The target is uracil phosphoribosyltransferase from Sar.

Target sequence: MQTAVEQNPRASLFSTRGTTALLRIVRDKRTPQKEYASAADRLCHLLAEEALASIVSDDEVSDVETPCGRARMSGGRHVDTSNMCVVDIMRSGAILMEAVRKLAPDIKTAKILIQRDEATALPCLMYSKLPPNIADYHHVLLCDPMLATGGSACAAIDVLKLAGVAPEKILFANVISCPEGLRRVAEHAQEVRILTTAVDDHLDERKFIIPGLGDFGDRYYGTSGYQEGHWGELCVP

Starting binder: GLSREERREEIRRITINMLFAANYRGEAYKRGEVSADDAIEEARSLIREVRREDPKEKKTVDMIREAIRKVKAAR

Modelled complex:
């Protein structure tokens, strides 16, 4: 059977020896928080560079004048960041968003906080702050390191669509994804493009990506579930 | 207490959450876990409030109407 990325015409896998090396570090349950955050920042930098070059979907051919001549180049042109917005699916989407902001400090940003209502298990929009003219931007880069069930991604896409963003203008970038999440987004908003650094096997009963890396946000920020000295053991109650 | 801008943002958030309930857990409306009738009545009240402040406001009203349609379809 083909992989979920091969079966989704809007999904792309960004996997290199460099991204794989950094993934090894963030996947390893023994990686302490300081080293995790450093590797995650470097991985998100690579993904941010790829996303900014990929969001413009043509392979325009042009010449670049060098001190020694002229280079004919195809594609790989960075987007004009004055025409785009980067969106943080809070909390962990900020990790990739900040990597983008280091590359383009003037880029407009948005934040969307979606949490699961404990009583109903429904996604609940808790906070949003979008540029008022977000519908006019040519590109929207949606950021969340994890594409698990796709629930938060689909909810964030709905917020953007209701704000007037055409879904074909959205590129969703993530670090780890799985077939369920990829399918869910494709079925929900088929025009949205996805850029991911890995497609893992499946979700467990708790909806963690398997083999995954645990909880990206908790490991990056050092909040819960993964403490130094306990990362080689199950810390889940 | 809320400024007009803060109240408008709250209305949008409420409306989006009605859509989430309809889109992601439609069975919750069917089983009565979330009252569809109460949600529809609240949505209608929100339309009246928005129109009272700005009779020409279309984007927010259309969003609320879409939420009503989705809740009705889900119950």
């Amino acid at each position: 059977m083909q992989t979920a990325v091969e079966q989704n015409p809007r999904a792309s896998l960004f996997s290199t020896r460099g991204t794989t090396a950094l993934l090894r570090i963030v996947r390893d349950k023994r990686t302490p928080q300081k080293e995790y955050a450093s590797a995650a920042d470097r991985l998100c930098h690579l993904l941010a560079e790829e996303a900014l070059a990929s969001i413009v979907s043509d392979d325009e051919v042009s010449d670049v004048e060098t001190p020694c001549g002229r280079a004919r180049m195809s594609g790989g042109r960075h987007v004009d960041t004055s025409n785009m917005c980067v969106v943080d699916i809070m909390r962990s989407g900020a990790i990739l968003m900040e990597a983008v902001r280091k590359l383009a400090p003037d880029i407009k940003t948005a934040k969307i906080l979606i949490q699961r209502d404990e009583a109903t298990a429904l996604p609940c929009l808790m906070y949003s702050k979008l540029p008022p003219n977000i519908a006019d931007y040519h590109h929207v880069l949606l950021c969340d390191p994890m594409l698990a069930t796709g629930g938060s991604a689909c909810a964030a896409i709905d917020v953007l669509k209701l704000a007037g963003v055409a879904p074909e203008k959205i590129l969703f970038a993530n670090v780890i994804s799985c077939p369920e999440g990829l399918r869910r987004v494709a079925e929900h908003a088929q025009e949205v493009r996805i850029l991911t650094t890995a497609v893992d096997d499946h979700l467990d009963e708790r909806k963690f990506i398997i083999p995954g890396l645990g909880d990206f946000g908790d490991r990056y920020y050092g909040t819960s579930g993964y403490q130094e000295g306990h990362w080689g053991e199950l810390c889940v109650p | 207490g809320l400024s007009r801008e803060e109240r408008r943002e709250e209305i949008r958030r409420i409306t989006i959450n009605m859509l989430f309930a309809a889109n992601y857990r439609g069975e919750a409306y069917k089983r009565g876990e979330v009252s569809a009738d109460d949600a529809i009545e609240e949505a209608r009240s929100l339309i009246r409030e928005v129109r009272r402040e700005d009779p020409k406001e279309k984007k927010t009203v259309d969003m609320i109407r879409e939420a009503i349609r989705k809740v009705k379809a889900a119950r």

All structures here are computed, so every effect on binding is a prediction rather than a measurement.

What does R13H, in the binder's helix 1, do to the starting design? The modelled interface deteriorates. R13 lies against the target's L125 and M126, whereas the candidate cannot be placed on the target with confidence. Histidine may lack the reach of arginine's long, flexible chain. The starting design remains the baseline.

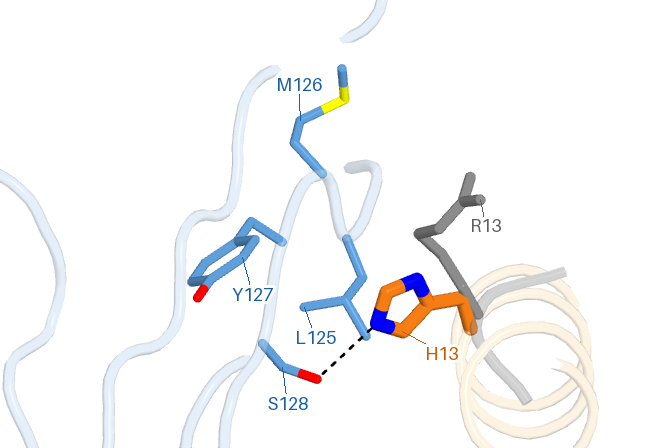
R13H beside the target's L125, M126, Y127 and S128, with the old side chain gray, the new one orange and target residues blue. Dashes in these pictures mark polar contacts in a single prediction; the text goes by what most predictions agree on, which may be fewer bonds.

How does K59I, in helix 3, fare? Computed binding goes down, and the swap is dropped. The binder's K59 only grazes the target's A163, and the isoleucine candidate has no reliable bound position. So faint a contact does not explain the result.

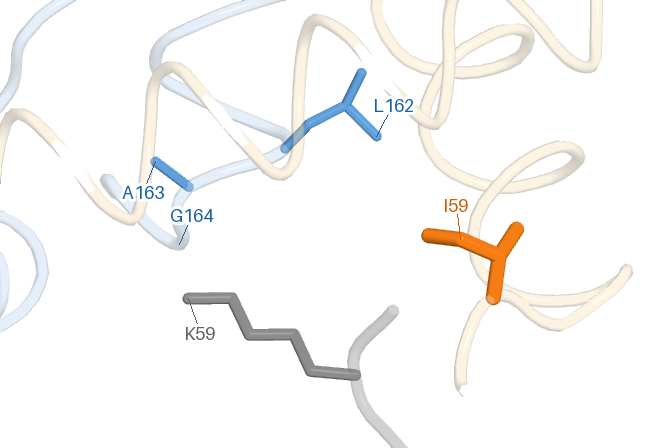
K59I, laid onto the earlier design's pose, with the target's L162, A163 and G164.

What happens with A21D in helix 1? This swap is predicted to be deleterious and is not kept. A21 just brushes the target's L122, and with aspartate the binder's placement becomes uncertain. A charge beside a leucine may be costly, and aspartate also favors a helix less than alanine does.

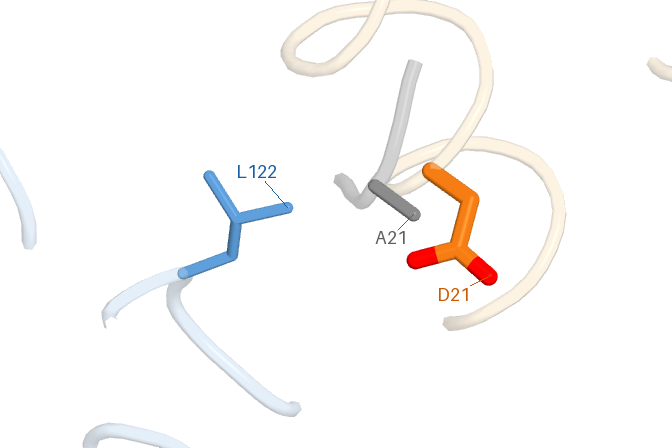
A21D and the target's L122.

Does E9A, earlier in the same helix, make a difference? The modelled interaction gets weaker, so E9 stays. The glutamate makes only glancing contact with the target's S128, yet the alanine candidate finds no dependable pose. The contacts leave the reason open.

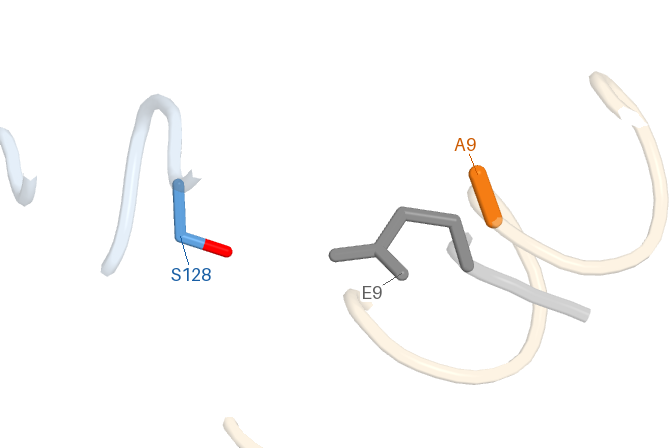
E9A and the target's S128.

What follows from reversing a charge in helix 1 with R25E? The candidate is predicted to bind more weakly and is set aside. R25 hydrogen-bonds to the backbone of the target's T120 and rests against L122, while no trustworthy complex emerges with glutamate. A negative charge may be unwelcome beside a leucine and backbone carbonyls.

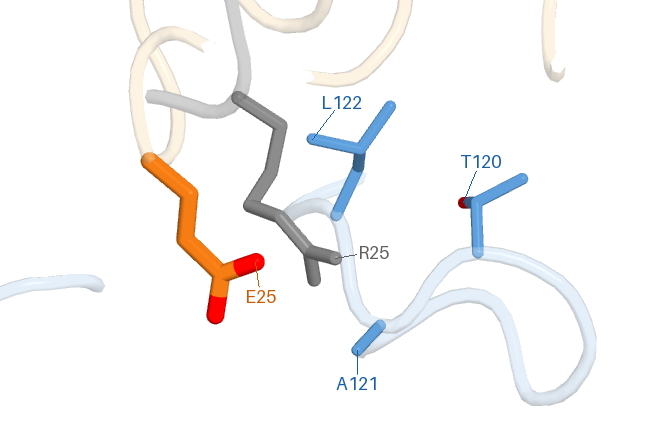
R25E, laid onto the earlier design's pose, with the target's T120, A121 and L122.

How does helix 1 respond to N17F? Computed binding falls, and the baseline keeps its asparagine. N17 sits against the target's C124 and L125 and hydrogen-bonds to the L125 backbone, but the candidate's docking is uncertain. An amide suits the exposed edge of a strand, whereas a phenyl ring cannot make that bond and may crowd the site.

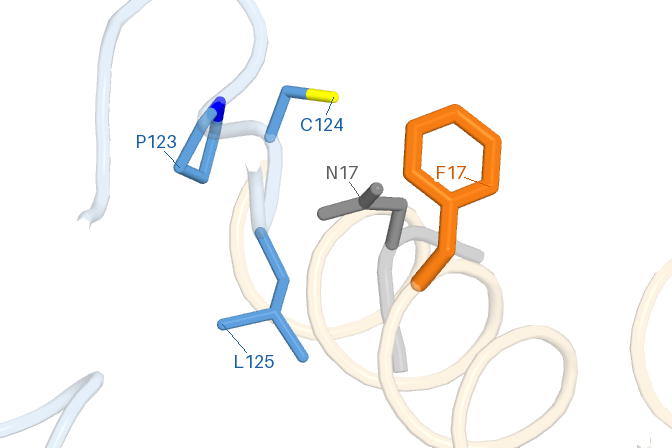
N17F with the target's P123, C124 and L125.

What about L19R, also in helix 1? The modelled interface deteriorates, and the swap is discarded. L19 makes a nonpolar contact with the target's L162, while the arginine candidate settles into no convincing position. A long, charged side chain probably fits this spot less well than a compact hydrophobic one.

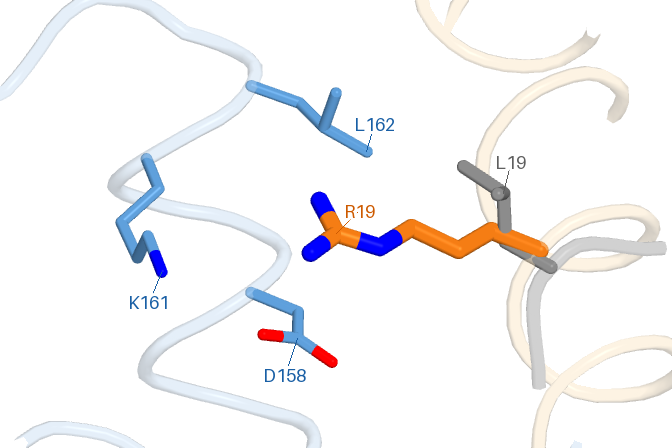
L19R with the target's D158, K161 and L162.

What does a branched, nonpolar side chain do in R25I? The candidate is predicted to bind far more tightly and becomes the baseline. The arginine's contacts with the target's T120 and L122 disappear, and I25 makes no lasting contact of its own. Instead, the binder shifts. Its L19 moves from the target's L162 to D158, N23 gains a hydrogen bond to D158, and A21 settles against L122. Meanwhile I16 leaves the target's V159, and N17 stops packing against L125.

The benefit therefore seems indirect, coming from a better seating of the whole binder. Since glutamate did not help here, simply removing arginine appears insufficient, and an uncharged replacement may be what allows the move.

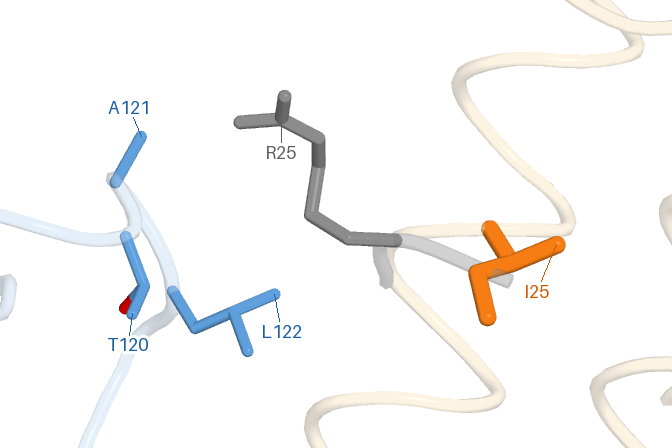
R25I with the target's T120, A121 and L122.

Building on R25I, what does E42Y in helix 2 do? It is predicted to be neutral, and the baseline stands. E42 has no consistent contact with the target, and tyrosine only skims the target's L122. The ring probably buries too little surface to matter.

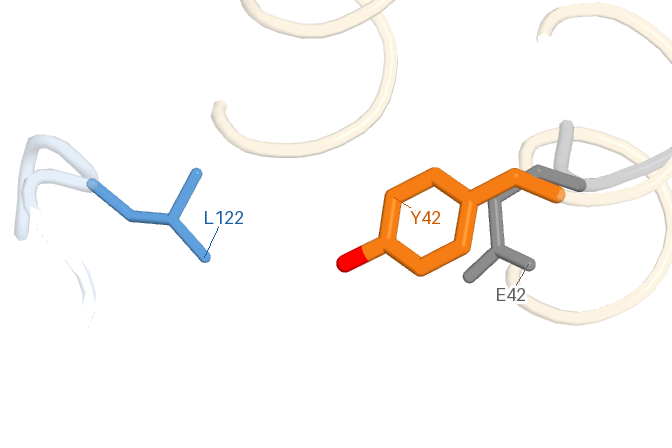
E42Y and the target's L122.

What comes of R52E, a charge reversal in helix 2? Computed binding stays about the same, so the swap is not adopted. Neither arginine nor glutamate keeps in touch with the target, which probably explains why either charge is tolerated.

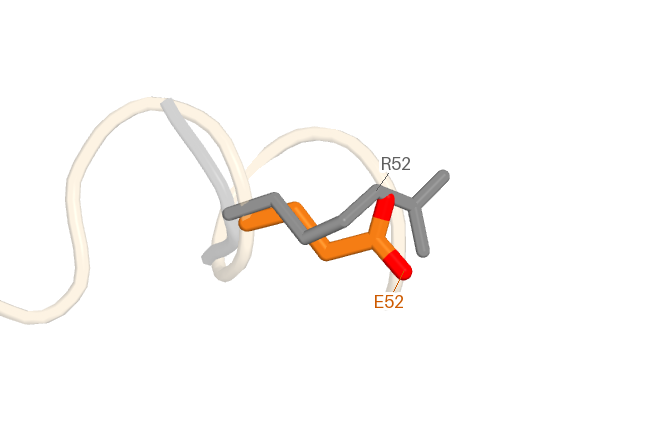
R52E, with no target residue near enough to be drawn.

How does K59Q compare with the baseline? The modelled interaction is essentially unchanged, and lysine is retained. In this pose the binder's K59 leans on the target's L162. Glutamine keeps that contact and adds a hydrogen bond to the backbone of the target's K161, while the binder's A21 parts from L122. An extra hydrogen bond thus need not bring a net gain. Both lysine and glutamine have flexible chains with polar tips, which may suit this position better than isoleucine did, although that swap was made on the starting design.

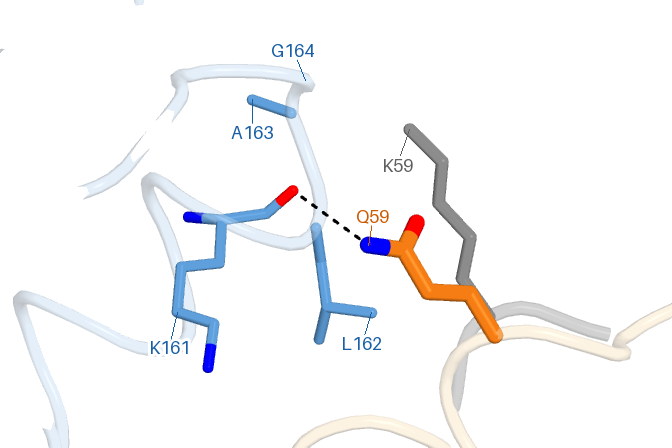
K59Q with the target's K161, L162, A163 and G164.

What is the effect of M63F in helix 3? The candidate is predicted to bind more weakly, so methionine stays. M63 stretches across the target's D158, K161 and L162, whereas phenylalanine reaches K161 and L162 but misses D158. A flexible methionine can plausibly follow the surface of this target helix better than a rigid ring.

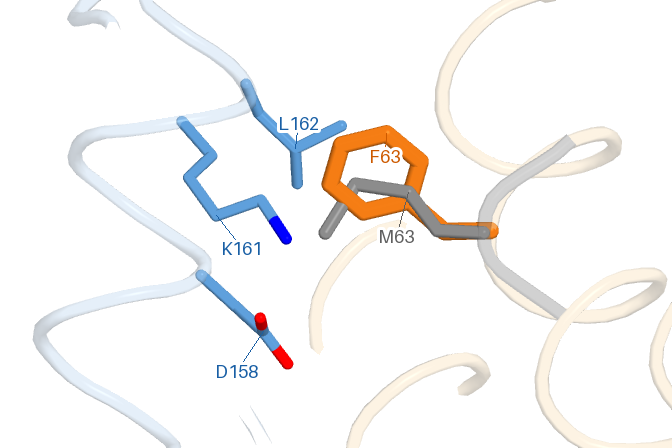
M63F with the target's D158, K161 and L162.

How does L19K fare on the present baseline? Computed binding drops sharply, and the swap is rejected. L19 now lies against the target's D158, so lysine might seem to offer a salt bridge, but the candidate yields no credible bound arrangement. As with arginine, the likely problem is a long, charged chain where leucine fits snugly.

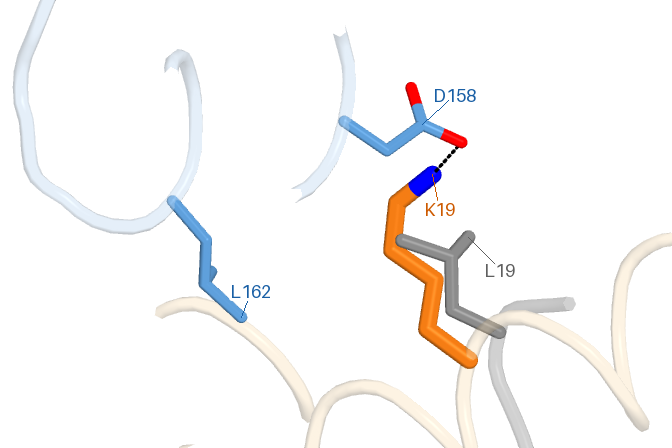
L19K with the target's D158 and L162.

And what if the same position takes an aromatic ring, with L19F? The modelled interaction gets much weaker, and L19 is kept. Phenylalanine preserves the contact with the target's D158 and adds L162, while the binder's N17 regains its packing with L125. However, the binder's A21 loses L122, and its E27 loses both packing and a salt bridge with the target's R184. The bulkier ring may nudge the helix out of place. Taken together, the swaps here suggest that leucine's size and shape matter as well as its nonpolar character.

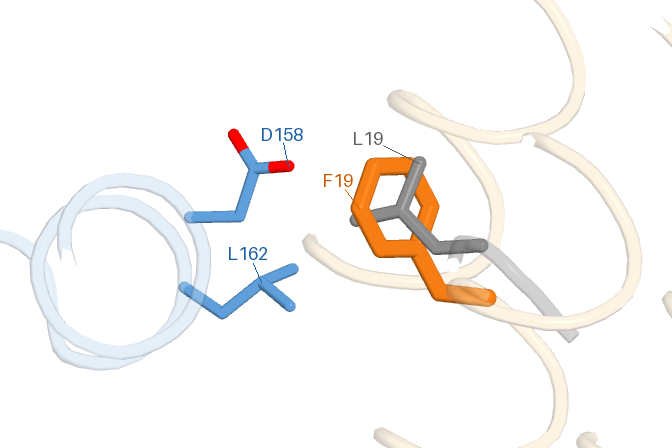
L19F with the target's D158 and L162.

What does Y24E, in helix 1, bring? The modelled interface improves, and the swap is carried forward. In the baseline, Y24 rests on the target's A121 and L122. Glutamate lies along L122 and P123 and forms a salt bridge with the target's R184, although the binder's A21 again lets go of L122. The gain plausibly comes from the carboxylate joining the binder's E27 at that arginine, while the side chain's carbons preserve some packing.

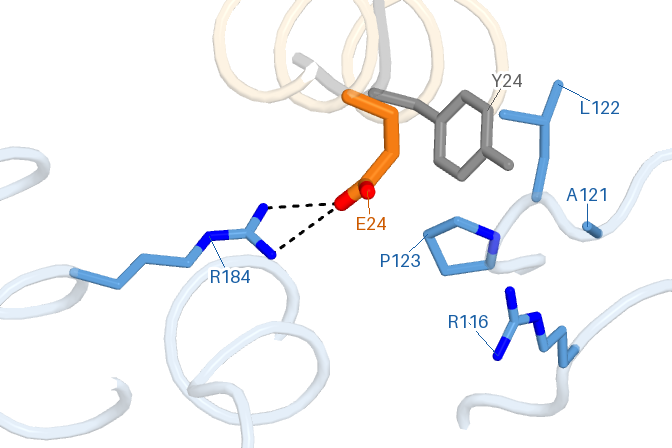
Y24E with the target's R116, A121, L122, P123 and R184.

The best design overall combines R25I and Y24E. It has a confidently modelled interface and is predicted to bind far more tightly than the starting binder.

Final binder: GLSREERREEIRRITINMLFAANEIGEAYKRGEVSADDAIEEARSLIREVRREDPKEKKTVDMIREAIRKVKAAR

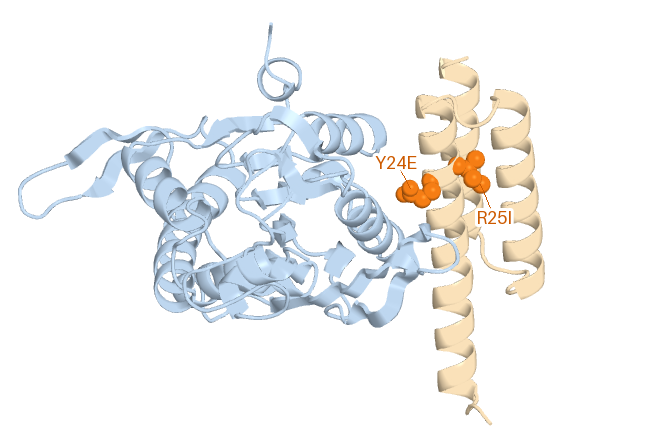
The whole final complex, with the target pale blue, the binder pale orange and the side chains that differ from the start as orange spheres.

The predictions favor a binder whose helix 1 covers the target's strand from L122 to L125 and the neighboring helix from A155 to L162. The binder's hydrophobic I16 contacts L125 and L162, and its F20 contacts P123 through L125 and A155, though neither position was varied. Its long R13 lies along L125, and the amide of N17 bonds to that residue's backbone. At the target's D158, the models prefer leucine at binder position 19 and a flexible methionine at 63, with N23 supplying a hydrogen bond.

Around this core, the predictions favor acidic side chains at binder positions 24 and 27, facing the target's R184. The binder's K30 pairs with the target's E187, perhaps offsetting the like charge of E27 nearby. Binder residues R12, K59 and K70 add hydrogen bonds at the edges. Position 25 does best with isoleucine, apparently through the pose it permits, while the swaps at 42 and 52 make little difference.

On the binder, the predictions argue against positive charge or an aromatic ring at 19, phenylalanine at 17 or 63, histidine at 13, and acidic residues at 21 or 25. Alanine at 9 and isoleucine at 59 are also disfavored, for less clear reasons.